# Minibinder mutations against an NADPH-dependent FMN reductase-like protein

The target is an NADPH-dependent FMN reductase-like domain-containing protein from Eubacteriales.

Target sequence: MRGGYMVTIIADEGKNQIGMELYQGLISKEVKTEYILLDNVEVKPCVSCGGCTYKTYGKCTVRDDGDFIYPKILRSNVLIFVSPITFGSYSFKIKRVFDKIGLIMDRHYFVENKEIVKGGKLGSKFKFFAIGDKENCIEEEIIAFQNLFHENLIITRGIGKAYIADKTLSEEMRNQIIEEVRSV

Starting binder sequence: MLSEEDEELLEQVREALSWLSSGNRRTLPQVRVIFARYLEEIKETGNEELVERLIQFYEDYIVRRRQ

In silico complex, binder last:
């Protein structure tokens, strides 16, 4: 991972393979990309205990597969969530990943050369995107999802946007996302 | 009796309601419409226990958390 540009895709998906389609598109453009399907891992809910700040600095006190996920996110330039839009929100599996994002932010909230480092070792803002699958939702859920992601960008100081897909990535949307991911 | 699938749905709704209700006033009108849609769909299944659990979640996260 060192010395390279890297994307991490975290997907909660099944028959609609939006994240895999994006992964294949990025790989075909020789973008170094990790694809993590949440069906294959366990991330337990955040219990708001504070232990990651005061006891196991940079690690959750609740042991789960986050130990392997968050280091990959930390080393990446770009984070992409792929989730169905569920009740106007992420799926619960994606939400659990985001709820523990403080693990990454705790590592980046140290002082280096009299500056607070955030969003990565390079000192640049964190690129963060979401793709919401609208297959089974109403317009109000799409609006809620977009508002949710906007708040997530504010919290992480991320640069990015939410895309709304319907079962698949259109060629046009895939190309747009790849261009946003590759732009510095 | 709630199936494993129904319990997963309740978990999804509970987490979404918790997030969407956490002071984000831009989202509140959408939450009411979204909940009404889901409640209507679930009522049509005849699963009264699931309906009661959904109404309780709404009261806990939307009604009681607002003044």
């Amino acid at each position: 991972m060192r010395g390279g540009y890297m994307v991490t895709i975290i997907a909660d998906e099944g028959k609609n393979q939006i994240g895999m389609e994006l992964y294949q598109g990025l790989i075909s453009k020789e973008v170094k990309t990790e694809y993590i399907l949440l069906d294959n891992v366990e991330v337990k809910p955040c219990v708001s205990c504070g232990g990651c700040t005061y006891k196991t600095y940079g690690k959750c006190t609740v042991r789960d597969d986050g130990d392997f996920i968050y280091p990959k996110i930390l080393r990446s330039n770009v984070l992409i969530f792929v989730s169905p839009i569920t009740f106007g929100s992420y799926s619960f599996k994606i939400k659990r990943v985001f709820d523990k994002i403080g693990l990454i932010m705790d590592r980046h909230y140290f002082v280096e050369n009299k500056e607070i480092v955030k969003g990565g070792k390079l000192g640049s803002k964190f690129k963060f995107f979401a793709i919401g699958d609208k297959e089974n939702c109403i317009e109000e859920e799409i609006i809620a999802f977009q508002n949710l992601f906007h708040e997530n960008l504010i919290i992480t100081r991320g640069i990015g946007k939410a895309y709304i897909a319907d079962k698949t990535l259109s060629e046009e949307m895939r190309n747009q996302i790849i261009e946003e991911v590759r732009s510095v | 009796m709630l199936s494993e699938e129904d319990e997963e749905l309740l978990e999804q709704v509970r987490e979404a309601l918790s997030w969407l209700s956490s002071g984000n006033r831009r989202t509140l009108p959408q939450v009411r419409v979204i909940f009404a849609r889901y409640l209507e769909e679930i009522k049509e299944t005849g699963n009264e226990e699931l309906v009661e659990r959904l109404i309780q979640f709404y009261e806990d996260y939307i009604v009681r958390r607002r003044q």

All structures here are predicted, and every outcome is computed from their interfaces rather than measured.

## Candidate 1: V to K at position 33

Binder V33, in helix 2, has no assignable contacts because the starting design cannot be placed reliably on the target. The candidate ranks worse and is dropped. Its placement is also uncertain, so contacts offer no explanation.

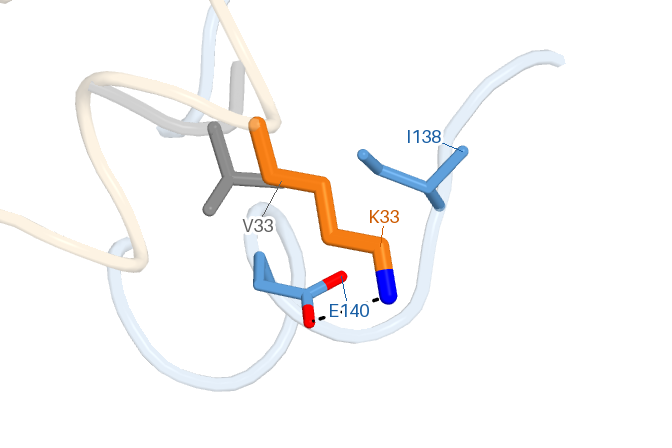
V to K at position 33 near target I138 and E140, with the old side chain gray, the new one orange and target residues blue. Each close-up shows one of several predicted models, with close polar atoms joined by dashes; the text goes by what most predictions agree on, which may be fewer bonds.

## Candidate 2: E to V at position 15, L to K at 17, R to E at 37

Binder E15 and L17 lie in helix 1 and R37 in helix 2, all without defined partners. The combination is inferior by the score, and the starting design stays. No reliable binding mode emerges to show why.

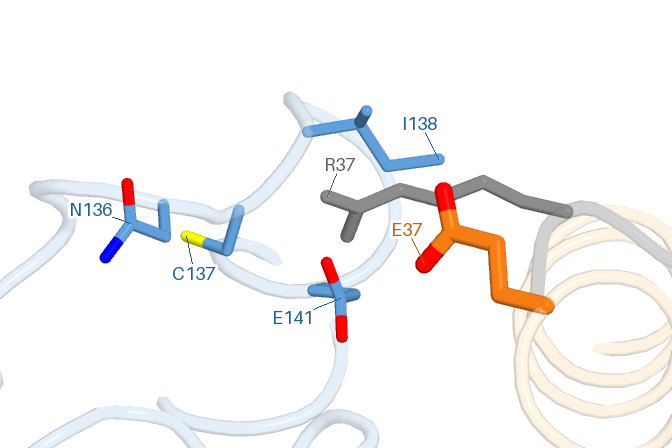
R to E at position 37, near target N136, I138 and E141.

## Candidate 3: E to D at position 8, Q to I at 30, R to K at 37

Binder E8 (helix 1), Q30 and R37 (helix 2) likewise lack assignable contacts. This candidate ranks better and becomes the running best. D8 rests against target F92, and I30 against target E140. K37 meets target I138, hydrogen-bonds to the target's N136 backbone and forms a salt bridge with its E141. Nonpolar packing and charge pairing may both help, but no mutation is isolated.

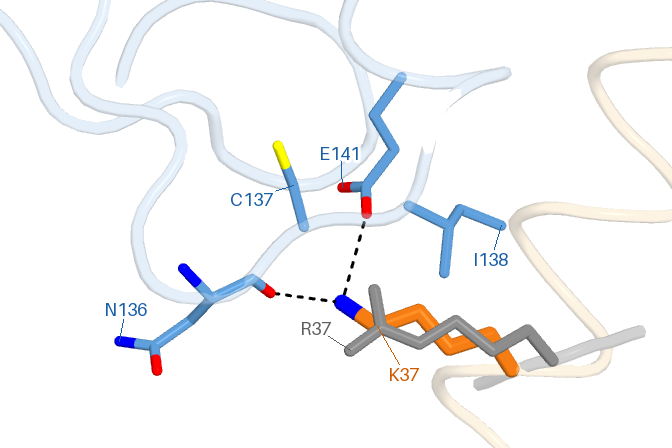
R to K at position 37, near target N136, I138 and E141.

## Candidate 4: E to R at position 15, L to D at 17, V to I at 33

Binder E15 touches target K95 near the like-charged D99, while L17 and V33 meet target F87 and E140, respectively. The set is predicted to be damaging and is discarded. Placement becomes uncertain again, possibly because aspartate puts a charge beside an aromatic ring, although the other mutations may contribute.

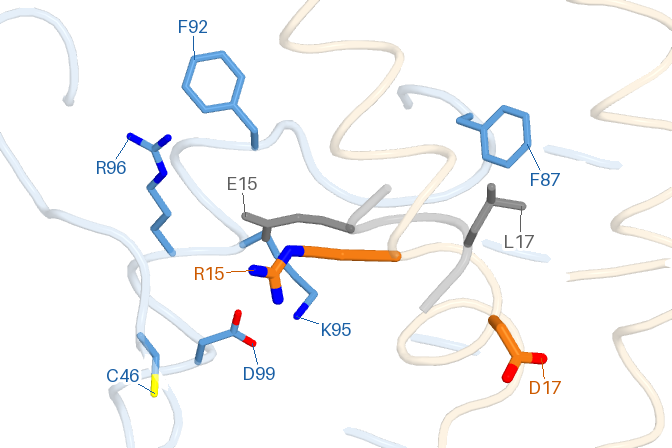
E to R at position 15 and L to D at 17, near target F87, K95 and D99.

## Candidate 5: T to L at position 27

Binder T27, in helix 2, makes no consistent target contact. Leucine is superior by the score and is carried forward. It reaches target N147, and binder I30 gains contact with target I143. The longer nonpolar side chain probably fills a gap that threonine leaves open.

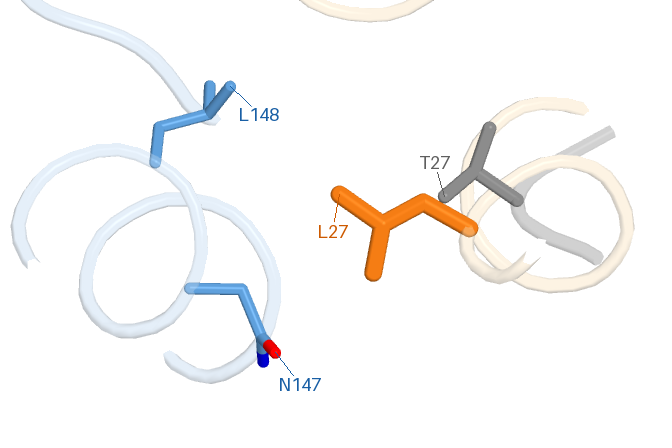
T to L at position 27, near target N147 and L148.

## Candidate 6: V to K at position 33

In the running best, V33 lies against target E140. Lysine is predicted to be tolerated, ranking about the same, and valine stays. K33 keeps the contact and adds a salt bridge, whose benefit may be offset by the cost of desolvating both charges.

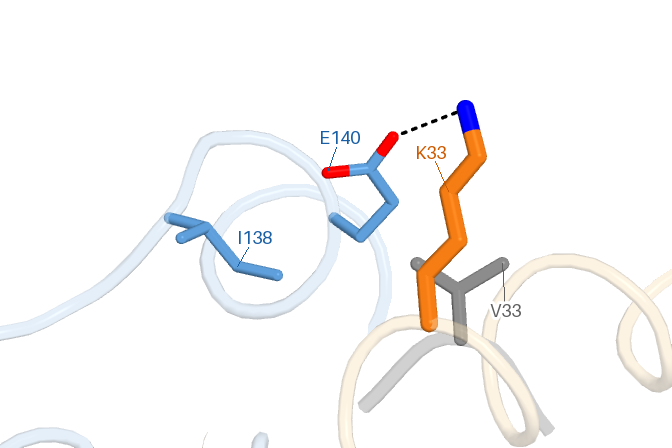
V to K at position 33, near target I138 and E140.

## Candidate 7: R to Y at position 26

Binder R26, in helix 2, forms a hydrogen bond with target N147 and a salt bridge with target E151. The ranking is essentially unchanged, and arginine remains. Y26 only grazes target N147, suggesting that these polar links contribute little.

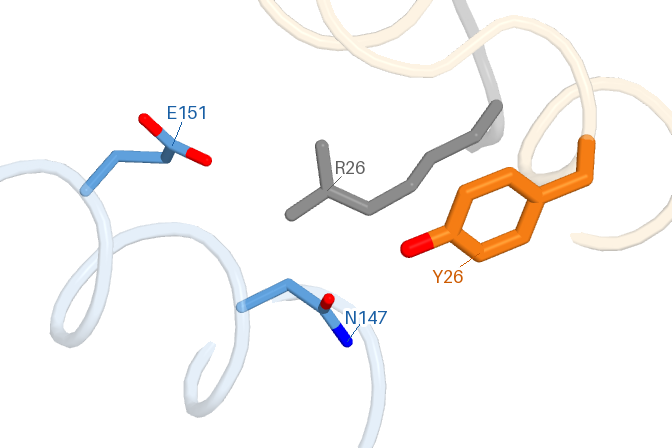
R to Y at position 26, near target N147 and E151.

## Candidate 8: W to Y at position 19

Binder W19, in helix 1, nestles among target Y90, K95, F98, L148 and N152. The candidate is about level with the running best and is not adopted. Y19 still touches target K95 and L148 and hydrogen-bonds to target N152, perhaps compensating for its smaller ring.

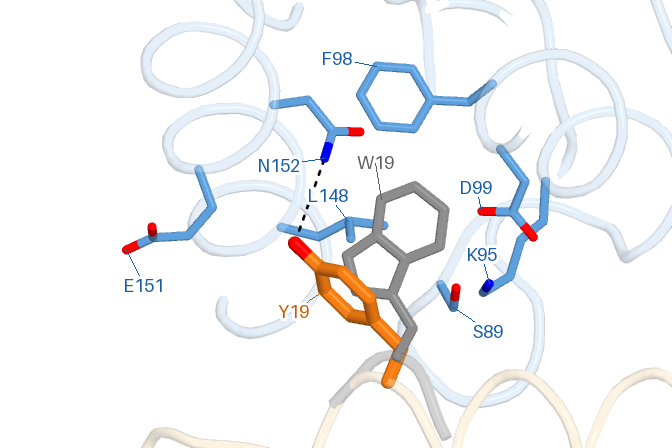
W to Y at position 19, near target K95, F98, L148 and N152.

## Candidate 9: Q to S at position 12

Binder Q12, in helix 1, contacts target T86 and F92. Serine ranks far better and enters the running best. It fits against target T86 and S91 and hydrogen-bonds to the target's F92 backbone, while binder W19 gains a hydrogen bond to target E151. A short polar side chain probably lets the helix seat more snugly.

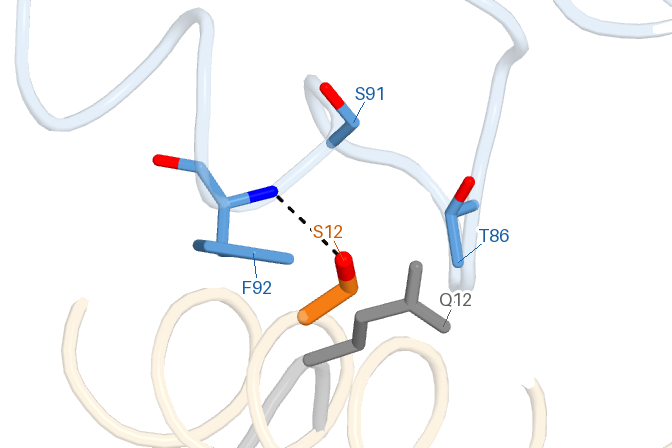
Q to S at position 12, near target T86, S91 and F92.

## Candidate 10: L to Y at position 20

Binder L20, in helix 1, only brushes target F87 and A144. The mutation is predicted to be advantageous and is kept. Y20 packs against target F87, A144 and L148 and hydrogen-bonds to the target backbone at F87 and G88. Binder W19 trades contact with target N147 for Y90, K95 and N152. The tyrosine ring likely fills spare room while its hydroxyl anchors the target loop.

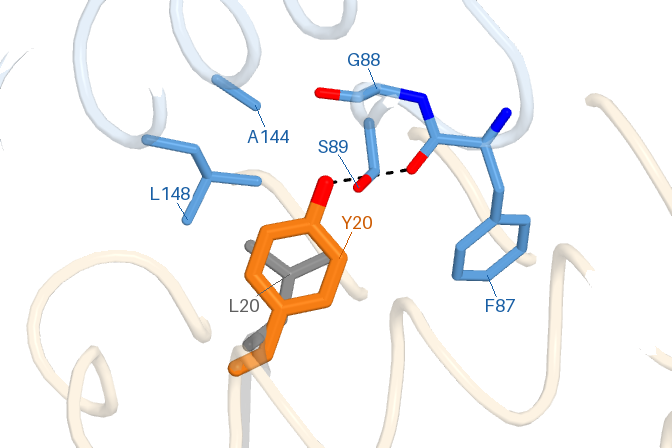
L to Y at position 20, near target F87, G88, A144 and L148.

## Candidate 11: S to R at position 12, R to D at 26, L to V at 27

Binder S12 bonds to the target's F92 backbone and R26 to target N147, while L27 touches target N147 and L148. The candidate ranks far worse and is rejected. It has no dependable placement. Crowding by arginine at position 12 is plausible, but cannot be separated from the other mutations.

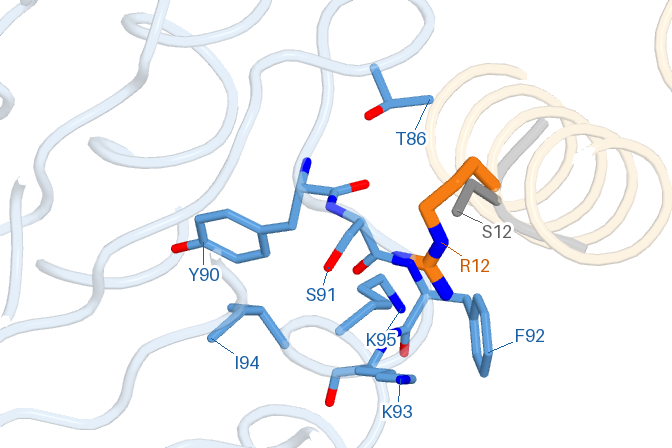
S to R at position 12, overlaid on the earlier design's pose, near target T86, S91 and F92.

## Candidate 12: Y to R at position 20, R to E at 26, L to F at 27

Binder Y20 spans the target's F87 loop and L148 helix, and binder R26 and L27 both meet target N147. The result is far inferior by the score and is set aside. None of the new residues holds a stable contact. Binder W19 loses target E151 and N152 and bonds to target S89 instead, suggesting a shift away from that helix.

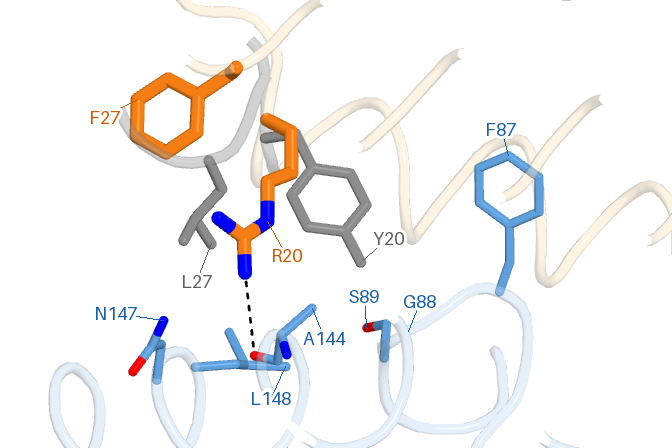
Y to R at position 20 and L to F at 27, near target F87, G88, N147 and L148.

## Candidate 13: Y to V at position 38

Binder Y38, in helix 2, packs against target F87 and E141, hydrogen-bonding to the former's backbone and to the latter. Valine ranks worse, so tyrosine stays. V38 retains only packing with target F87, and the missing reach and hydroxyl probably explain the decline.

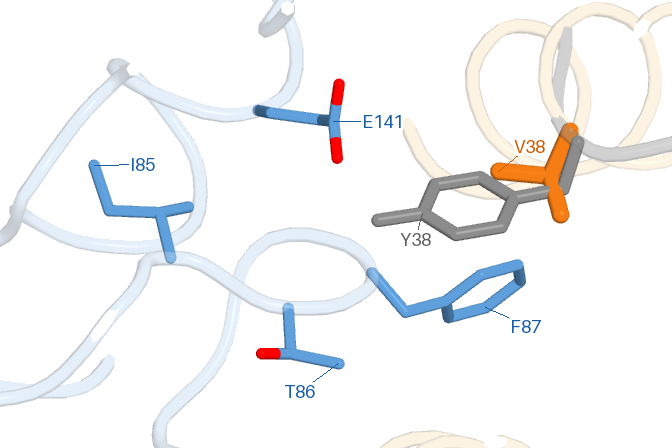
Y to V at position 38, near target F87 and E141.

## Candidate 14: L to S at position 27, P to D at 29, V to K at 33

In binder helix 2, L27 touches target N147 and L148, P29 has no regular partner, and V33 meets target E140. The combination is predicted to be damaging and is not kept. K33 pairs with target E140, but neither S27 nor D29 engages steadily, and binder W19 loses packing. Lost nonpolar contact seems a likelier cause than the previously tolerated lysine.

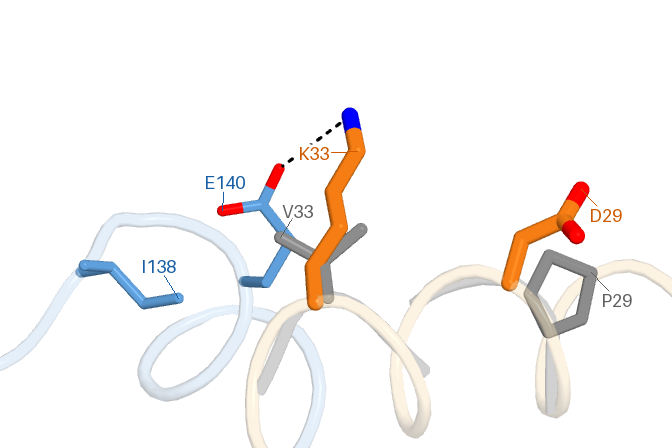
V to K at position 33 and P to D at 29, with target I138 and E140.

## Candidate 15: L to F at position 27

Binder L27 sits against target N147 and L148. Phenylalanine is inferior by the score, and leucine remains. F27 keeps only target N147, and binder W19 loses its links to target Y90, K95 and E151. The rigid ring may fit poorly enough to disturb neighboring packing.

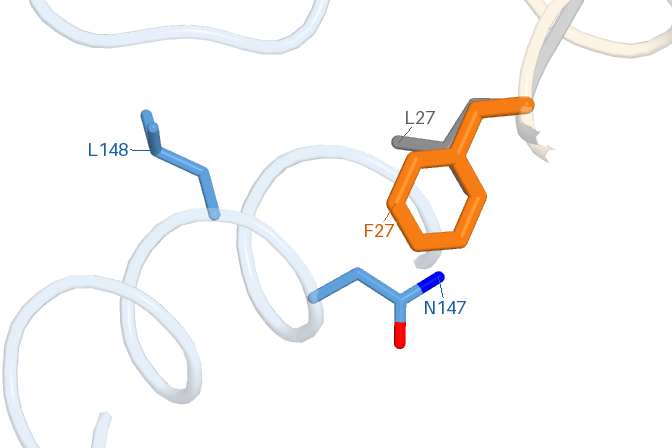
L to F at position 27, near target N147 and L148.

## Candidate 16: S to Q at position 12

Binder S12 touches target T86 and S91 and bonds to the target's F92 backbone. The reversion ranks far worse and is dropped. Q12 contacts target T86 and F92 without that bond, and binder W19 and N24 lose hydrogen bonds to target E151. This supports the inference that the site favors a small polar residue.

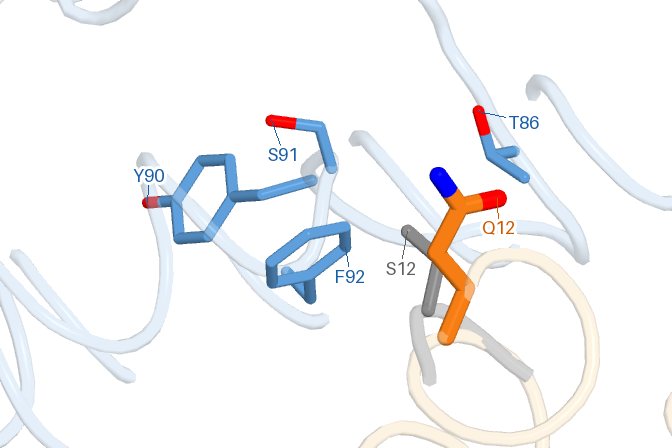
S to Q at position 12, near target T86, S91 and F92.

## Candidate 17: E to I at position 15, W to H at 19, R to S at 26

Binder E15 touches target K95, W19 reaches from target Y90 and K95 to L148, E151 and N152, and R26 bonds to target N147. The candidate ranks worse, leaving the running best unchanged. I15 meets target F92 and K95, H19 keeps only target L148 and E151, and S26 disengages. Binder Y20 also loses contacts. Histidine may be too small here, though it is not tested alone.

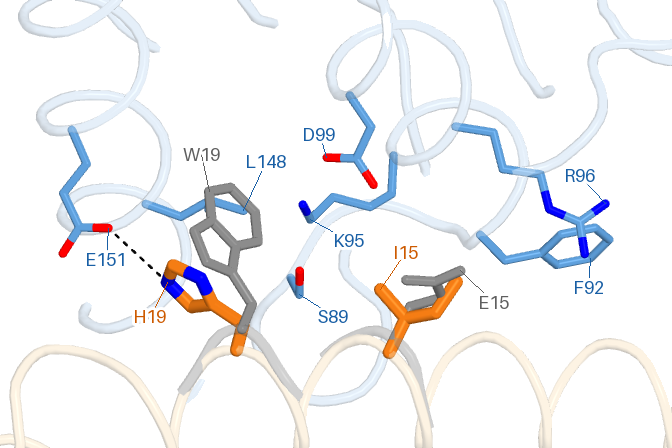
W to H at position 19 and E to I at 15, near target F92, K95, L148 and E151.

## Candidate 18: E to D at position 15

Binder E15 lies along target K95, close to the target's negative D99. Shortening it is predicted to be damaging, so glutamate stays. D15 still touches target K95 and avoids the like charge, but binder W19 loses packing with target Y90, K95 and N152. That indirect loss may outweigh any electrostatic relief.

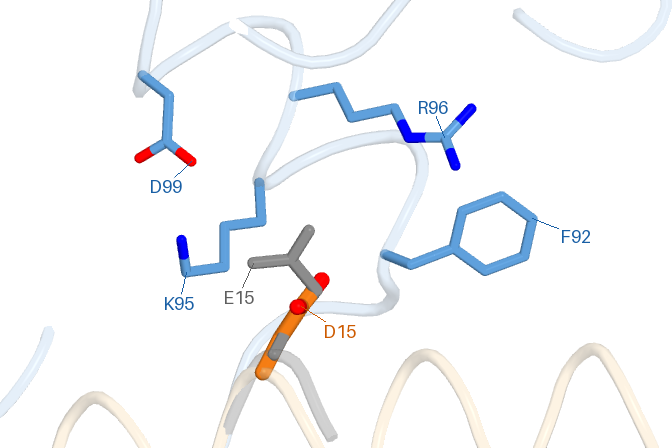
E to D at position 15, near target K95 and D99.

## The final design and what the predictions favor

Candidate 10 is the overall best, ranking far better than the start, with a confidently predicted interface. It carries D8, S12, Y20, L27, I30 and K37.

Final binder sequence: MLSEEDEDLLESVREALSWYSSGNRRLLPIVRVIFAKYLEEIKETGNEELVERLIQFYEDYIVRRRQ

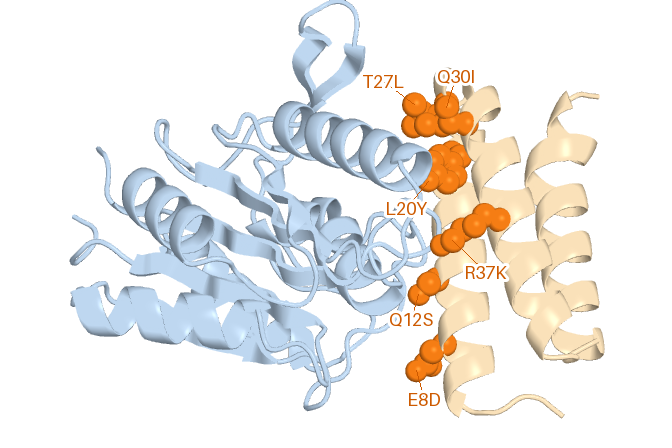
The final complex, with the target pale blue, the binder pale orange and side chains that differ from the start as orange spheres.

The predictions favor a binder that hydrogen-bonds to the target's loop backbone, using a small serine at position 12 for target F92 and tyrosines at 20 and 38 around target F87. Nonpolar binder residues V13, A16, L17, I34 and F35 also surround F87. Position 19 suits a large aromatic, tryptophan or tyrosine, between target K95 and L148. Leucine is preferred at 27, and glutamate over aspartate at 15. Binder D8, I30 and K37 are favored as a group, with the last two facing target E140 and E141.

The predictions disfavor glutamine at binder position 12, phenylalanine at 27 and valine at 38. Charges at 17 or 20 also look unfavorable, although they appear only in combinations. Salt bridges from positions 26 and 33 bring little predicted benefit compared with close packing and hydrogen bonds to the target backbone.